# Design review: a minibinder against a Mycenaceae BTB domain-containing protein

The binder covered a surface of helices and connecting loops on its target, a BTB domain-containing protein from Mycenaceae. Exposed hydrophobic side chains lay there among arginines, bordered by acidic loops.

Target sequence: MSVQTPIELVRSTDFWFDDGTIILQVGNTLYRVYRGLLASRSTVFHDTFSMPQPESTMEEHNQIEGCPVVQLHDKERDFTHFLKALHHYGSYKGMAVSGVMELSSVLRLSDKYDVATLRESMVSILCDIYPSSLDEWLKRDEAVPPGYRIARQDCLTVLNLARELNIRSILPGAMYLVAVTQGLSVLYGGPGKRIRNVDDRKRYTLAFPELMLARRRVAATFLIREEEVDDCENEEGECDTERFCWLAEDLPSEPDPLKGELYWNDFDVCSPCLEQARETYNEAREELWDSLPDIFDLGTWEELLA

Starting binder, 66 residues: MSSYIEEQREKTKKFINRLVSKGVVKRLLGDRLSEEKVDNLIENLEILGFERPVPRGFAEYLRENQ

Computed backbone of the complex, before any changes:
Amino acid sequence: MSVQTPIELVRSTDFWFDDGTIILQVGNTLYRVYRGLLASRSTVFHDTFSMPQPESTMEEHNQIEGCPVVQLHDKERDFTHFLKALHHYGSYKGMAVSGVMELSSVLRLSDKYDVATLRESMVSILCDIYPSSLDEWLKRDEAVPPGYRIARQDCLTVLNLARELNIRSILPGAMYLVAVTQGLSVLYGGPGKRIRNVDDRKRYTLAFPELMLARRRVAATFLIREEEVDDCENEEGECDTERFCWLAEDLPSEPDPLKGELYWNDFDVCSPCLEQARETYNEAREELWDSLPDIFDLGTWEELLA
Amino acid sequence: MSSYIEEQREKTKKFINRLVSKGVVKRLLGDRLSEEKVDNLIENLEILGFERPVPRGFAEYLRENQ
Repeated sequence: MSVQTPIELVRSTDFWFDDGTIILQVGNTLYRVYRGLLASRSTVFHDTFSMPQPESTMEEHNQIEGCPVVQLHDKERDFTHFLKALHHYGSYKGMAVSGVMELSSVLRLSDKYDVATLRESMVSILCDIYPSSLDEWLKRDEAVPPGYRIARQDCLTVLNLARELNIRSILPGAMYLVAVTQGLSVLYGGPGKRIRNVDDRKRYTLAFPELMLARRRVAATFLIREEEVDDCENEEGECDTERFCWLAEDLPSEPDPLKGELYWNDFDVCSPCLEQARETYNEAREELWDSLPDIFDLGTWEELLA
Repeated sequence: MSSYIEEQREKTKKFINRLVSKGVVKRLLGDRLSEEKVDNLIENLEILGFERPVPRGFAEYLRENQ
């Protein structure tokens, strides 16, 4: 008899079916569920349950209420999220997840247990939030599912998750957001507080100076006009005076040109000149976006989308 | 990339030459630019690809034509 206090096992309040055929132990939590559901959704569970059961799982002390007890080494919180997703009736498309932590739990475990439809649904959510075109990127707030809460630090979790699970199309956008929100701090700290992949730390570090300069260039390039605007409605040189005055100001050192629109109301030029400035800014933003994979040494957008 | 950088340098150079040739710089310097604003201008032009370092005479030109 052990001299240690017995570990207290707790039944899941949400996943204890009185007619369940198997009990899964994850940490200190017991889940009574159905072998058939697990096997039908997961090729890993299907293959595991197709093998002859070990004699130890059939012994009385390895059973509870006549169900064999199987220990899994996942985190309890992750597994509860995973079971919730597995018991979701109907299509997984548009299935509600509350944020990056729940999404990560479901995605990691659906990948581990080979639940292809869940994995695809979770990847689809990430691709909607971290799209591969600038037009979609600028409107990404509209792509966030109902009930999904975005936090500023989510991008680091997403970057690490994308690399772990080889979700290549979201890497440039995630790496960009880490760069503009967290800077170089993500090179240090524990696994949850840093870029985990060693090669991605190298990519990030080497890209950071180039990206910081590119952001400043893009954010200010609308102030440069090599040719006069033919339709300029102001007196000669008046709109150029405004451009020059802005160039002499203390422009932001850490702009985010891939987020929203500029406050164009403060740029006191005529309407044709304003339209040309917006067009120049949008062209520069497209060039930055198109170059993001190259800046981070991730290849090309074409390669990442293949 | 070198093609993009060279294009930006030429675009910035043409813009500044146009402003100088049209007297825009001289008109603005009639209200004497502060040292801080001249420093901002130089930094912003360098970021936009105007030669590095800023051409030797440019900062002097701005100050002397205040």

All structures were computed, and each effect on binding was judged from a prediction of the interface, with nothing measured. Every candidate was built on the best design so far, the incumbent, and compared with it. Residues numbered up to 66 here are the binder's, and those above 200 are the target's.

## Helix 1 and the backbone contacts of helix 3

Swapping Tyr4 to Trp gave a stronger predicted binder. Near the start of helix 1, the tyrosine had rested against target Glu287 alone. Tryptophan kept that contact and reached Arg217, Val218, Thr221 and Ala284, while binder Ile5 also met Arg217. A broad, mostly nonpolar ring without tyrosine's hydroxyl plausibly suited this patch. The candidate became the incumbent.

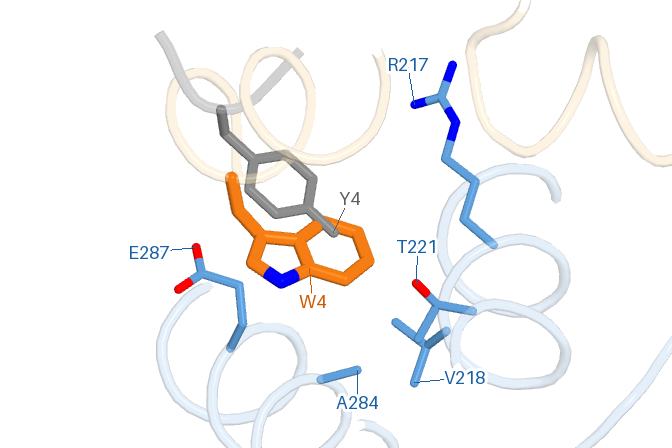
Tyr4 to Trp, with the old side chain gray, the new one orange, and target Arg217, Val218, Thr221, Ala284 and Glu287 blue. In every panel, a dashed line is a polar contact in that particular model; the discussion ignores those that don't recur across predictions.

When Lys11 to Phe was applied, predicted binding fell sharply. Further along helix 1, the lysine had only grazed target Ile224, Arg225, Glu226 and Thr280. A rigid ring may have been a poor substitute for a flexible positive charge near Glu226, but the candidate could not be placed reliably, so no new contacts could confirm this. Lys11 stayed.

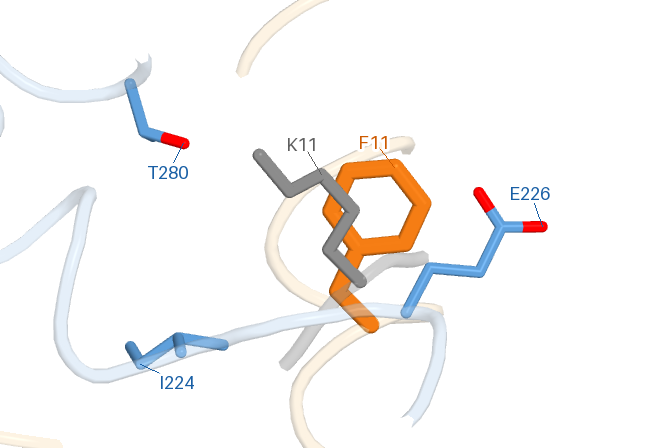
Lys11 to Phe, with target Ile224, Glu226 and Thr280.

Trp4 to Tyr with Asn44 to Ile was predicted to be highly unfavorable for binding, and was discarded. In the incumbent, Asn44 on helix 3 hydrogen-bonded to the backbone of target Leu247 and Glu249 and lay against Leu251. An isoleucine side chain cannot make such bonds, and the tyrosine undid the earlier gain. Either could have contributed, and the model gave no dependable arrangement of the complex.

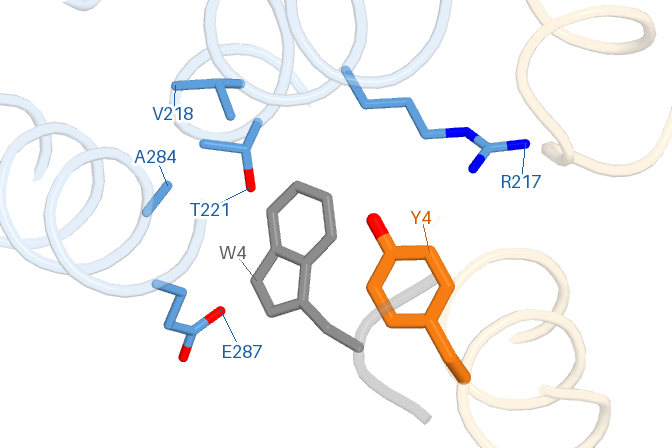
Trp4 to Tyr, with target Arg217, Val218, Thr221, Ala284 and Glu287.

## Helix 2, helix 3 and the interface rim

With Asp31 to Lys and Pro55 to Leu, the modelled grip tightened. Asp31 on helix 2 had no lasting partner, whereas lysine reached target Cys245. Position 55 on helix 4 made no consistent contact before or after. The charge reversal may have suited the acidic surroundings, and replacing proline may have steadied the helix, but neither was tested alone. Both edits were carried forward.

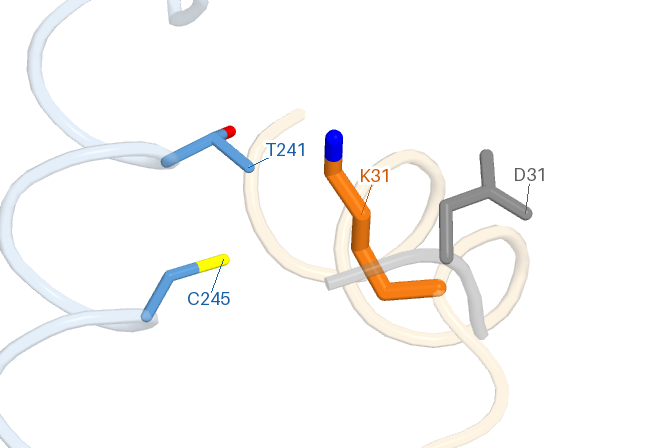
Asp31 to Lys, with the old binder overlaid on the new pose, beside target Thr241 and Cys245.

Swapping Val24 to Gln, Lys37 to Phe and Ile47 to Thr left a much weaker predicted binder. Val24 had lain against target Gly237 and Asp240, while glutamine only brushed Glu236. Phe37 touched Cys245, Ala248 and Glu249 but gave up the lysine's salt bridge to Glu249. Thr47 made a backbone hydrogen bond with Arg216 and lost the isoleucine's packing against Leu213, Arg216 and Arg217. The whole binder shifted, so no single edit could be blamed, and none was kept.

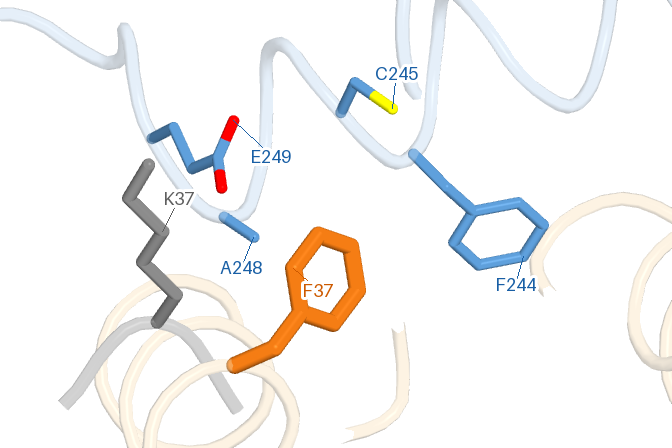
Lys37 to Phe, with target Phe244, Cys245, Ala248 and Glu249.

When Ser21 to Glu and Glu46 to Arg were applied, computed binding stayed about flat. Neither position, on helices 1 and 3 respectively, engaged the target steadily with either side chain, which probably explained the tolerance for altered charge. Binder Arg18 lost its salt bridge to target Glu228 at no evident net cost. The incumbent stood.

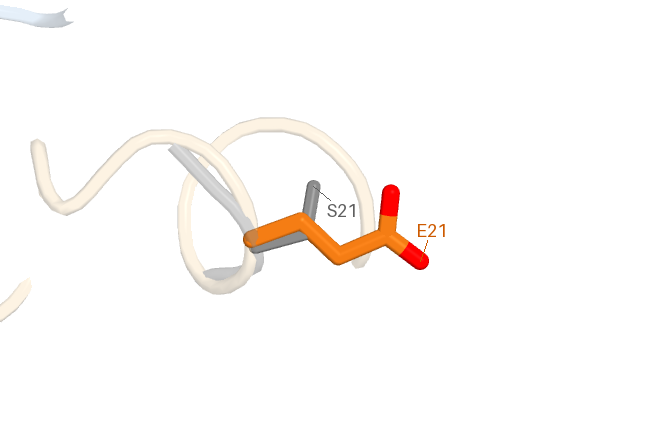
Ser21 to Glu, with no target residue near enough to be drawn.

The combination of Leu28 to Ala, Phe50 to Leu and Glu51 to Asp was favorable for predicted binding. On helix 2, the smaller Ala28 still touched target Phe244. In the loop after helix 3, Leu50 gave up the phenylalanine's contact with Ile224, and position 51 remained without a partner. These local changes did not explain the gain, although binder Met1 newly engaged target Glu287 and Ser291. All three edits entered the incumbent.

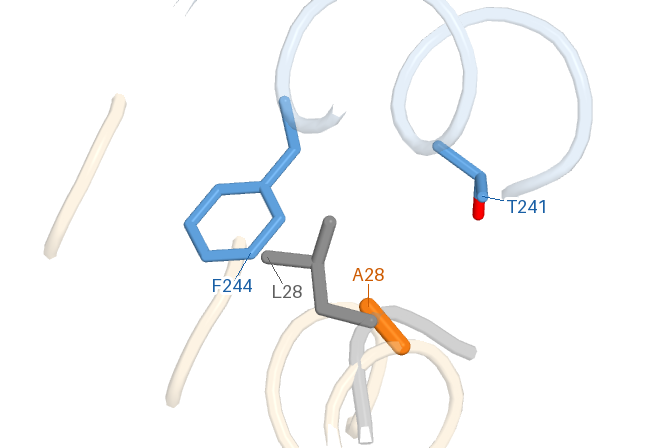
Leu28 to Ala, with target Thr241 and Phe244.

## The aromatic side chains of helix 1

The modelled grip of the Trp4 to Phe candidate neither tightened nor loosened appreciably. Phenylalanine kept target Glu287 but let go of Arg217, Val218 and Ala284, while binder Gln8 picked up Arg217. Tyrosine had made a similarly limited contact yet trailed tryptophan, which suggested that its hydroxyl, costly to shield from water, mattered more than ring size. Trp4 was retained.

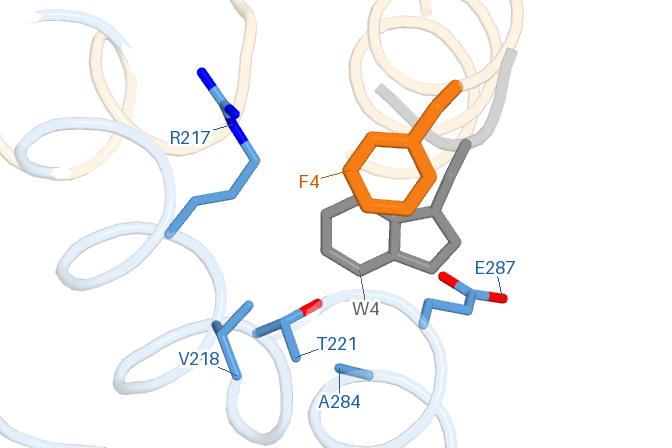
Trp4 to Phe, with target Arg217, Val218, Thr221, Ala284 and Glu287.

Swapping Gln8 to Glu and Phe15 to Tyr produced a weaker predicted binder. Gln8 had hydrogen-bonded to target Thr221, and glutamate found no stable partner. Tyr15 stayed against Ile224 and Arg225 but lost the phenylalanine's contact with Arg243. Either the new charge or the more polar ring could have been responsible, and both were dropped.

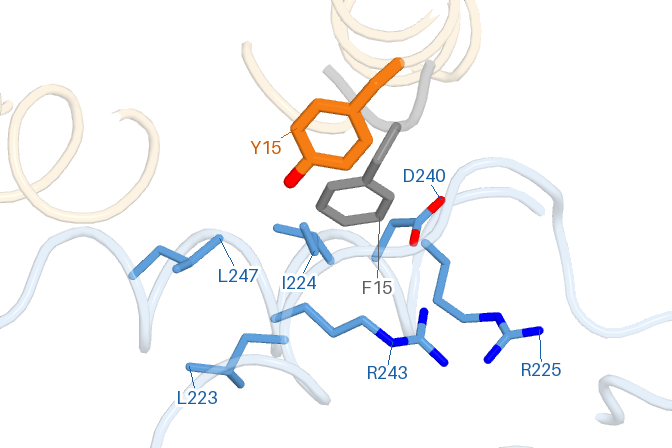
Phe15 to Tyr, with target Leu223, Ile224, Arg225, Asp240, Arg243 and Leu247.

When Trp4 to Tyr and Gln66 to Arg were applied, predicted binding went down. Tyrosine again held only target Glu287, giving up Arg217, Val218 and Ala284. Position 66, at the binder's C terminus, had no regular contact in either form. Given the earlier direct comparison with tryptophan, tyrosine was the likelier cause. The incumbent was unchanged.

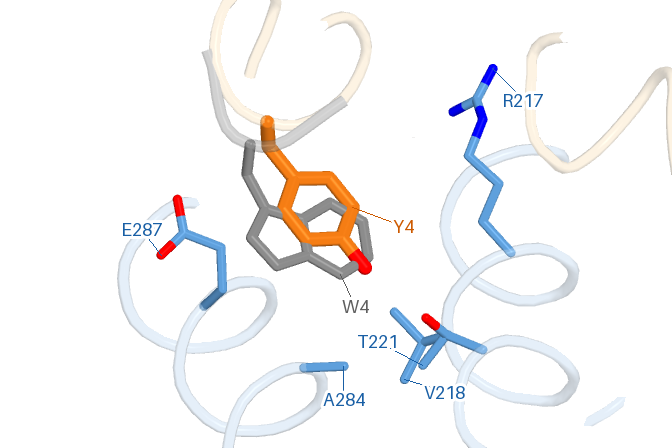
Trp4 to Tyr, with target Arg217, Val218, Thr221, Ala284 and Glu287.

## The target-facing sides of helices 1 and 3

Glu43 to Asp with Leu45 to Met was unfavorable for computed binding. On helix 3, Glu43 had formed a salt bridge with target Arg216, which aspartate, equally charged but one carbon shorter, did not maintain. Leucine and methionine at position 45 both merely skimmed Leu247. Lost reach was the more plausible explanation, though it was not isolated. Neither edit was kept.

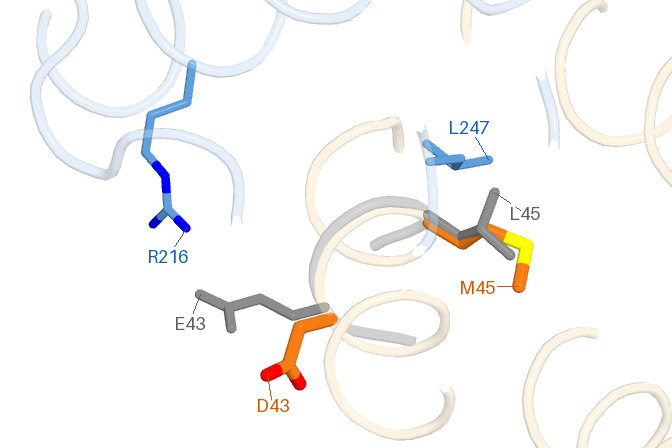
Leu45 to Met and Glu43 to Asp, with target Arg216 and Leu247.

With Trp4 to Tyr, Ala28 to Leu and Glu35 to Pro, the predicted grip loosened greatly. Tyr4 sustained none of the tryptophan's contacts, while Leu28 touched target Phe244 as alanine had. Position 35 had no steady partner either way, but proline lacks a backbone amide hydrogen and might have altered the start of helix 3, adding to the cost of tyrosine. The candidate was set aside.

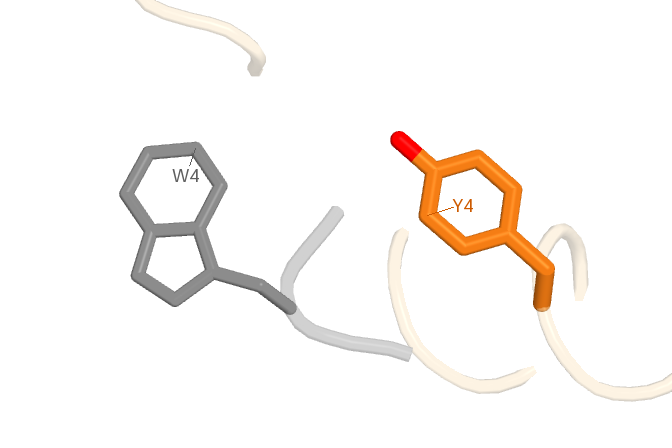
Trp4 to Tyr, with the old binder overlaid on the new pose and no target residue near enough to be drawn.

Swapping Thr12 to Tyr made a far weaker binder in the prediction. Both side chains lay against target Ile224 from the middle of helix 1, so that contact did not explain the drop. The large ring may have crowded a site suited to a small residue. Binder Met1 also left Glu287 and Ser291, although it had left Glu287 without penalty in the Phe4 candidate. Thr12 stayed.

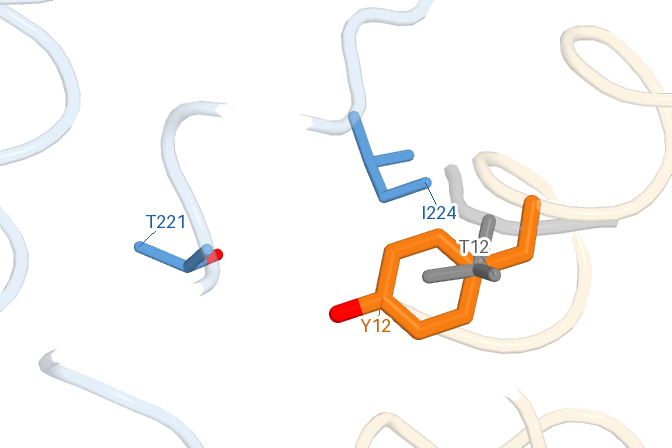
Thr12 to Tyr, with target Thr221 and Ile224.

When Phe15 to Tyr, Glu35 to Lys and Asn44 to Gln were applied, modelled binding dropped steeply. Tyr15 kept target Arg225 but lost Ile224 and Arg243, and position 35 remained unengaged. The longer Gln44 hydrogen-bonded to Arg216 instead of the backbone of Leu247 and Glu249. The binder moved on the target, perhaps because both helices were disturbed at once, and the edits were rejected.

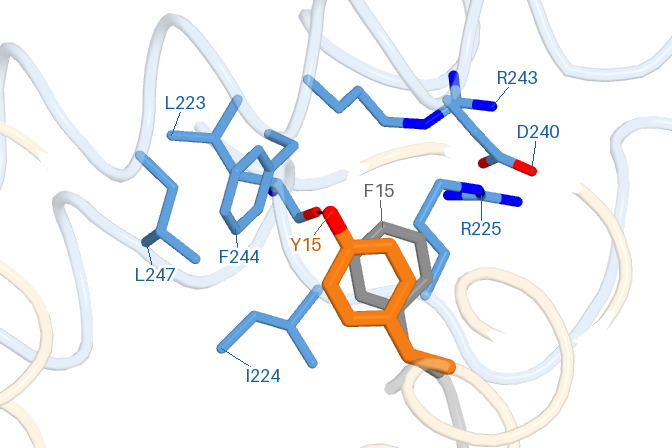
Phe15 to Tyr, with target Leu223, Ile224, Arg225, Asp240, Arg243, Phe244 and Leu247.

Asn44 to Ser was predicted to be unfavorable for binding. Serine sat against target Leu247 and preserved the hydrogen bond to its backbone, but lost the bond to Glu249 and the contact with Leu251. Asparagine's amide appeared to have the length and geometry to bridge this stretch of backbone, a reading consistent with the isoleucine and glutamine candidates. Asn44 was retained.

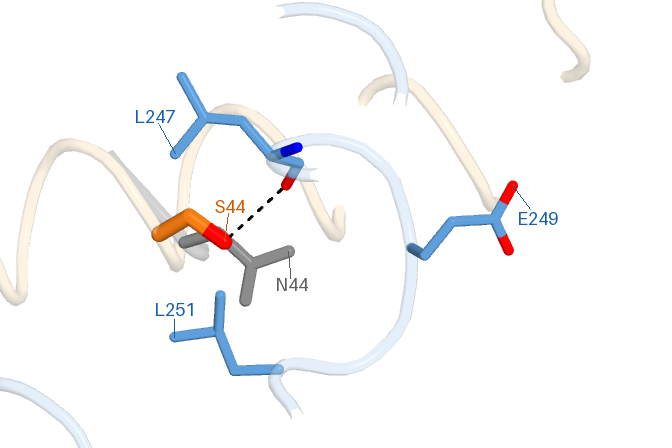
Asn44 to Ser, with target Leu247, Glu249 and Leu251.

## The whole interface

The best design carried Tyr4 to Trp, Leu28 to Ala, Asp31 to Lys, Phe50 to Leu, Glu51 to Asp and Pro55 to Leu. It was predicted to bind far better than the starting binder, and its interface was modelled with confidence.

Final sequence: MSSWIEEQREKTKKFINRLVSKGVVKRALGKRLSEEKVDNLIENLEILGLDRPVLRGFAEYLRENQ

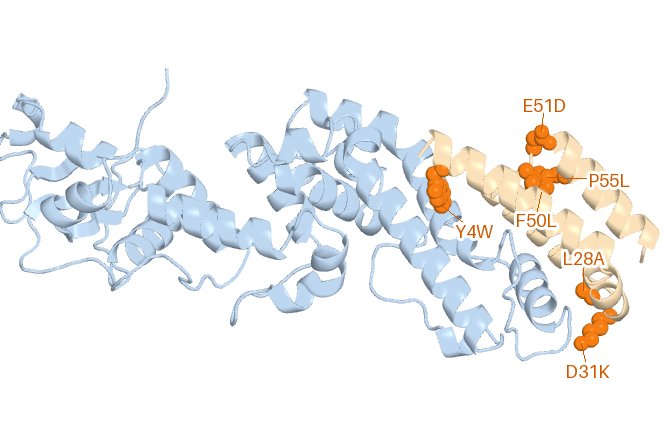
The final complex, with the target pale blue, the binder pale orange and the side chains that differ from the start as orange spheres.

On binder helix 1, the predictions favored tryptophan or phenylalanine at position 4 beside target Glu287, and a compact threonine at position 12 against Ile224. Combined edits gave less direct support to Gln8 bonding with Thr221 and to Phe15 against Ile224, Arg225 and Arg243. On helix 3, the predictions favored Asn44 bridging the target backbone and, less directly, a long acidic side chain at 43 for Arg216, a positive one at 37 for Glu249 and a hydrophobic one at 47 near Leu213.

Other contacts were never tested by an edit. Binder Leu19, Val25 and Leu41 covered target Phe244, Leu48 lay against Ala220, Thr221 and Ile224, and Lys14, Arg18 and Lys22 paired with the target's acidic residues.

The predictions disfavored tyrosine at position 4, phenylalanine at 11, tyrosine at 12 and serine at 44, and cast doubt on tyrosine at 15. Overall, they favored closely fitted nonpolar side chains, bordered by polar ones of the length needed to reach their partners.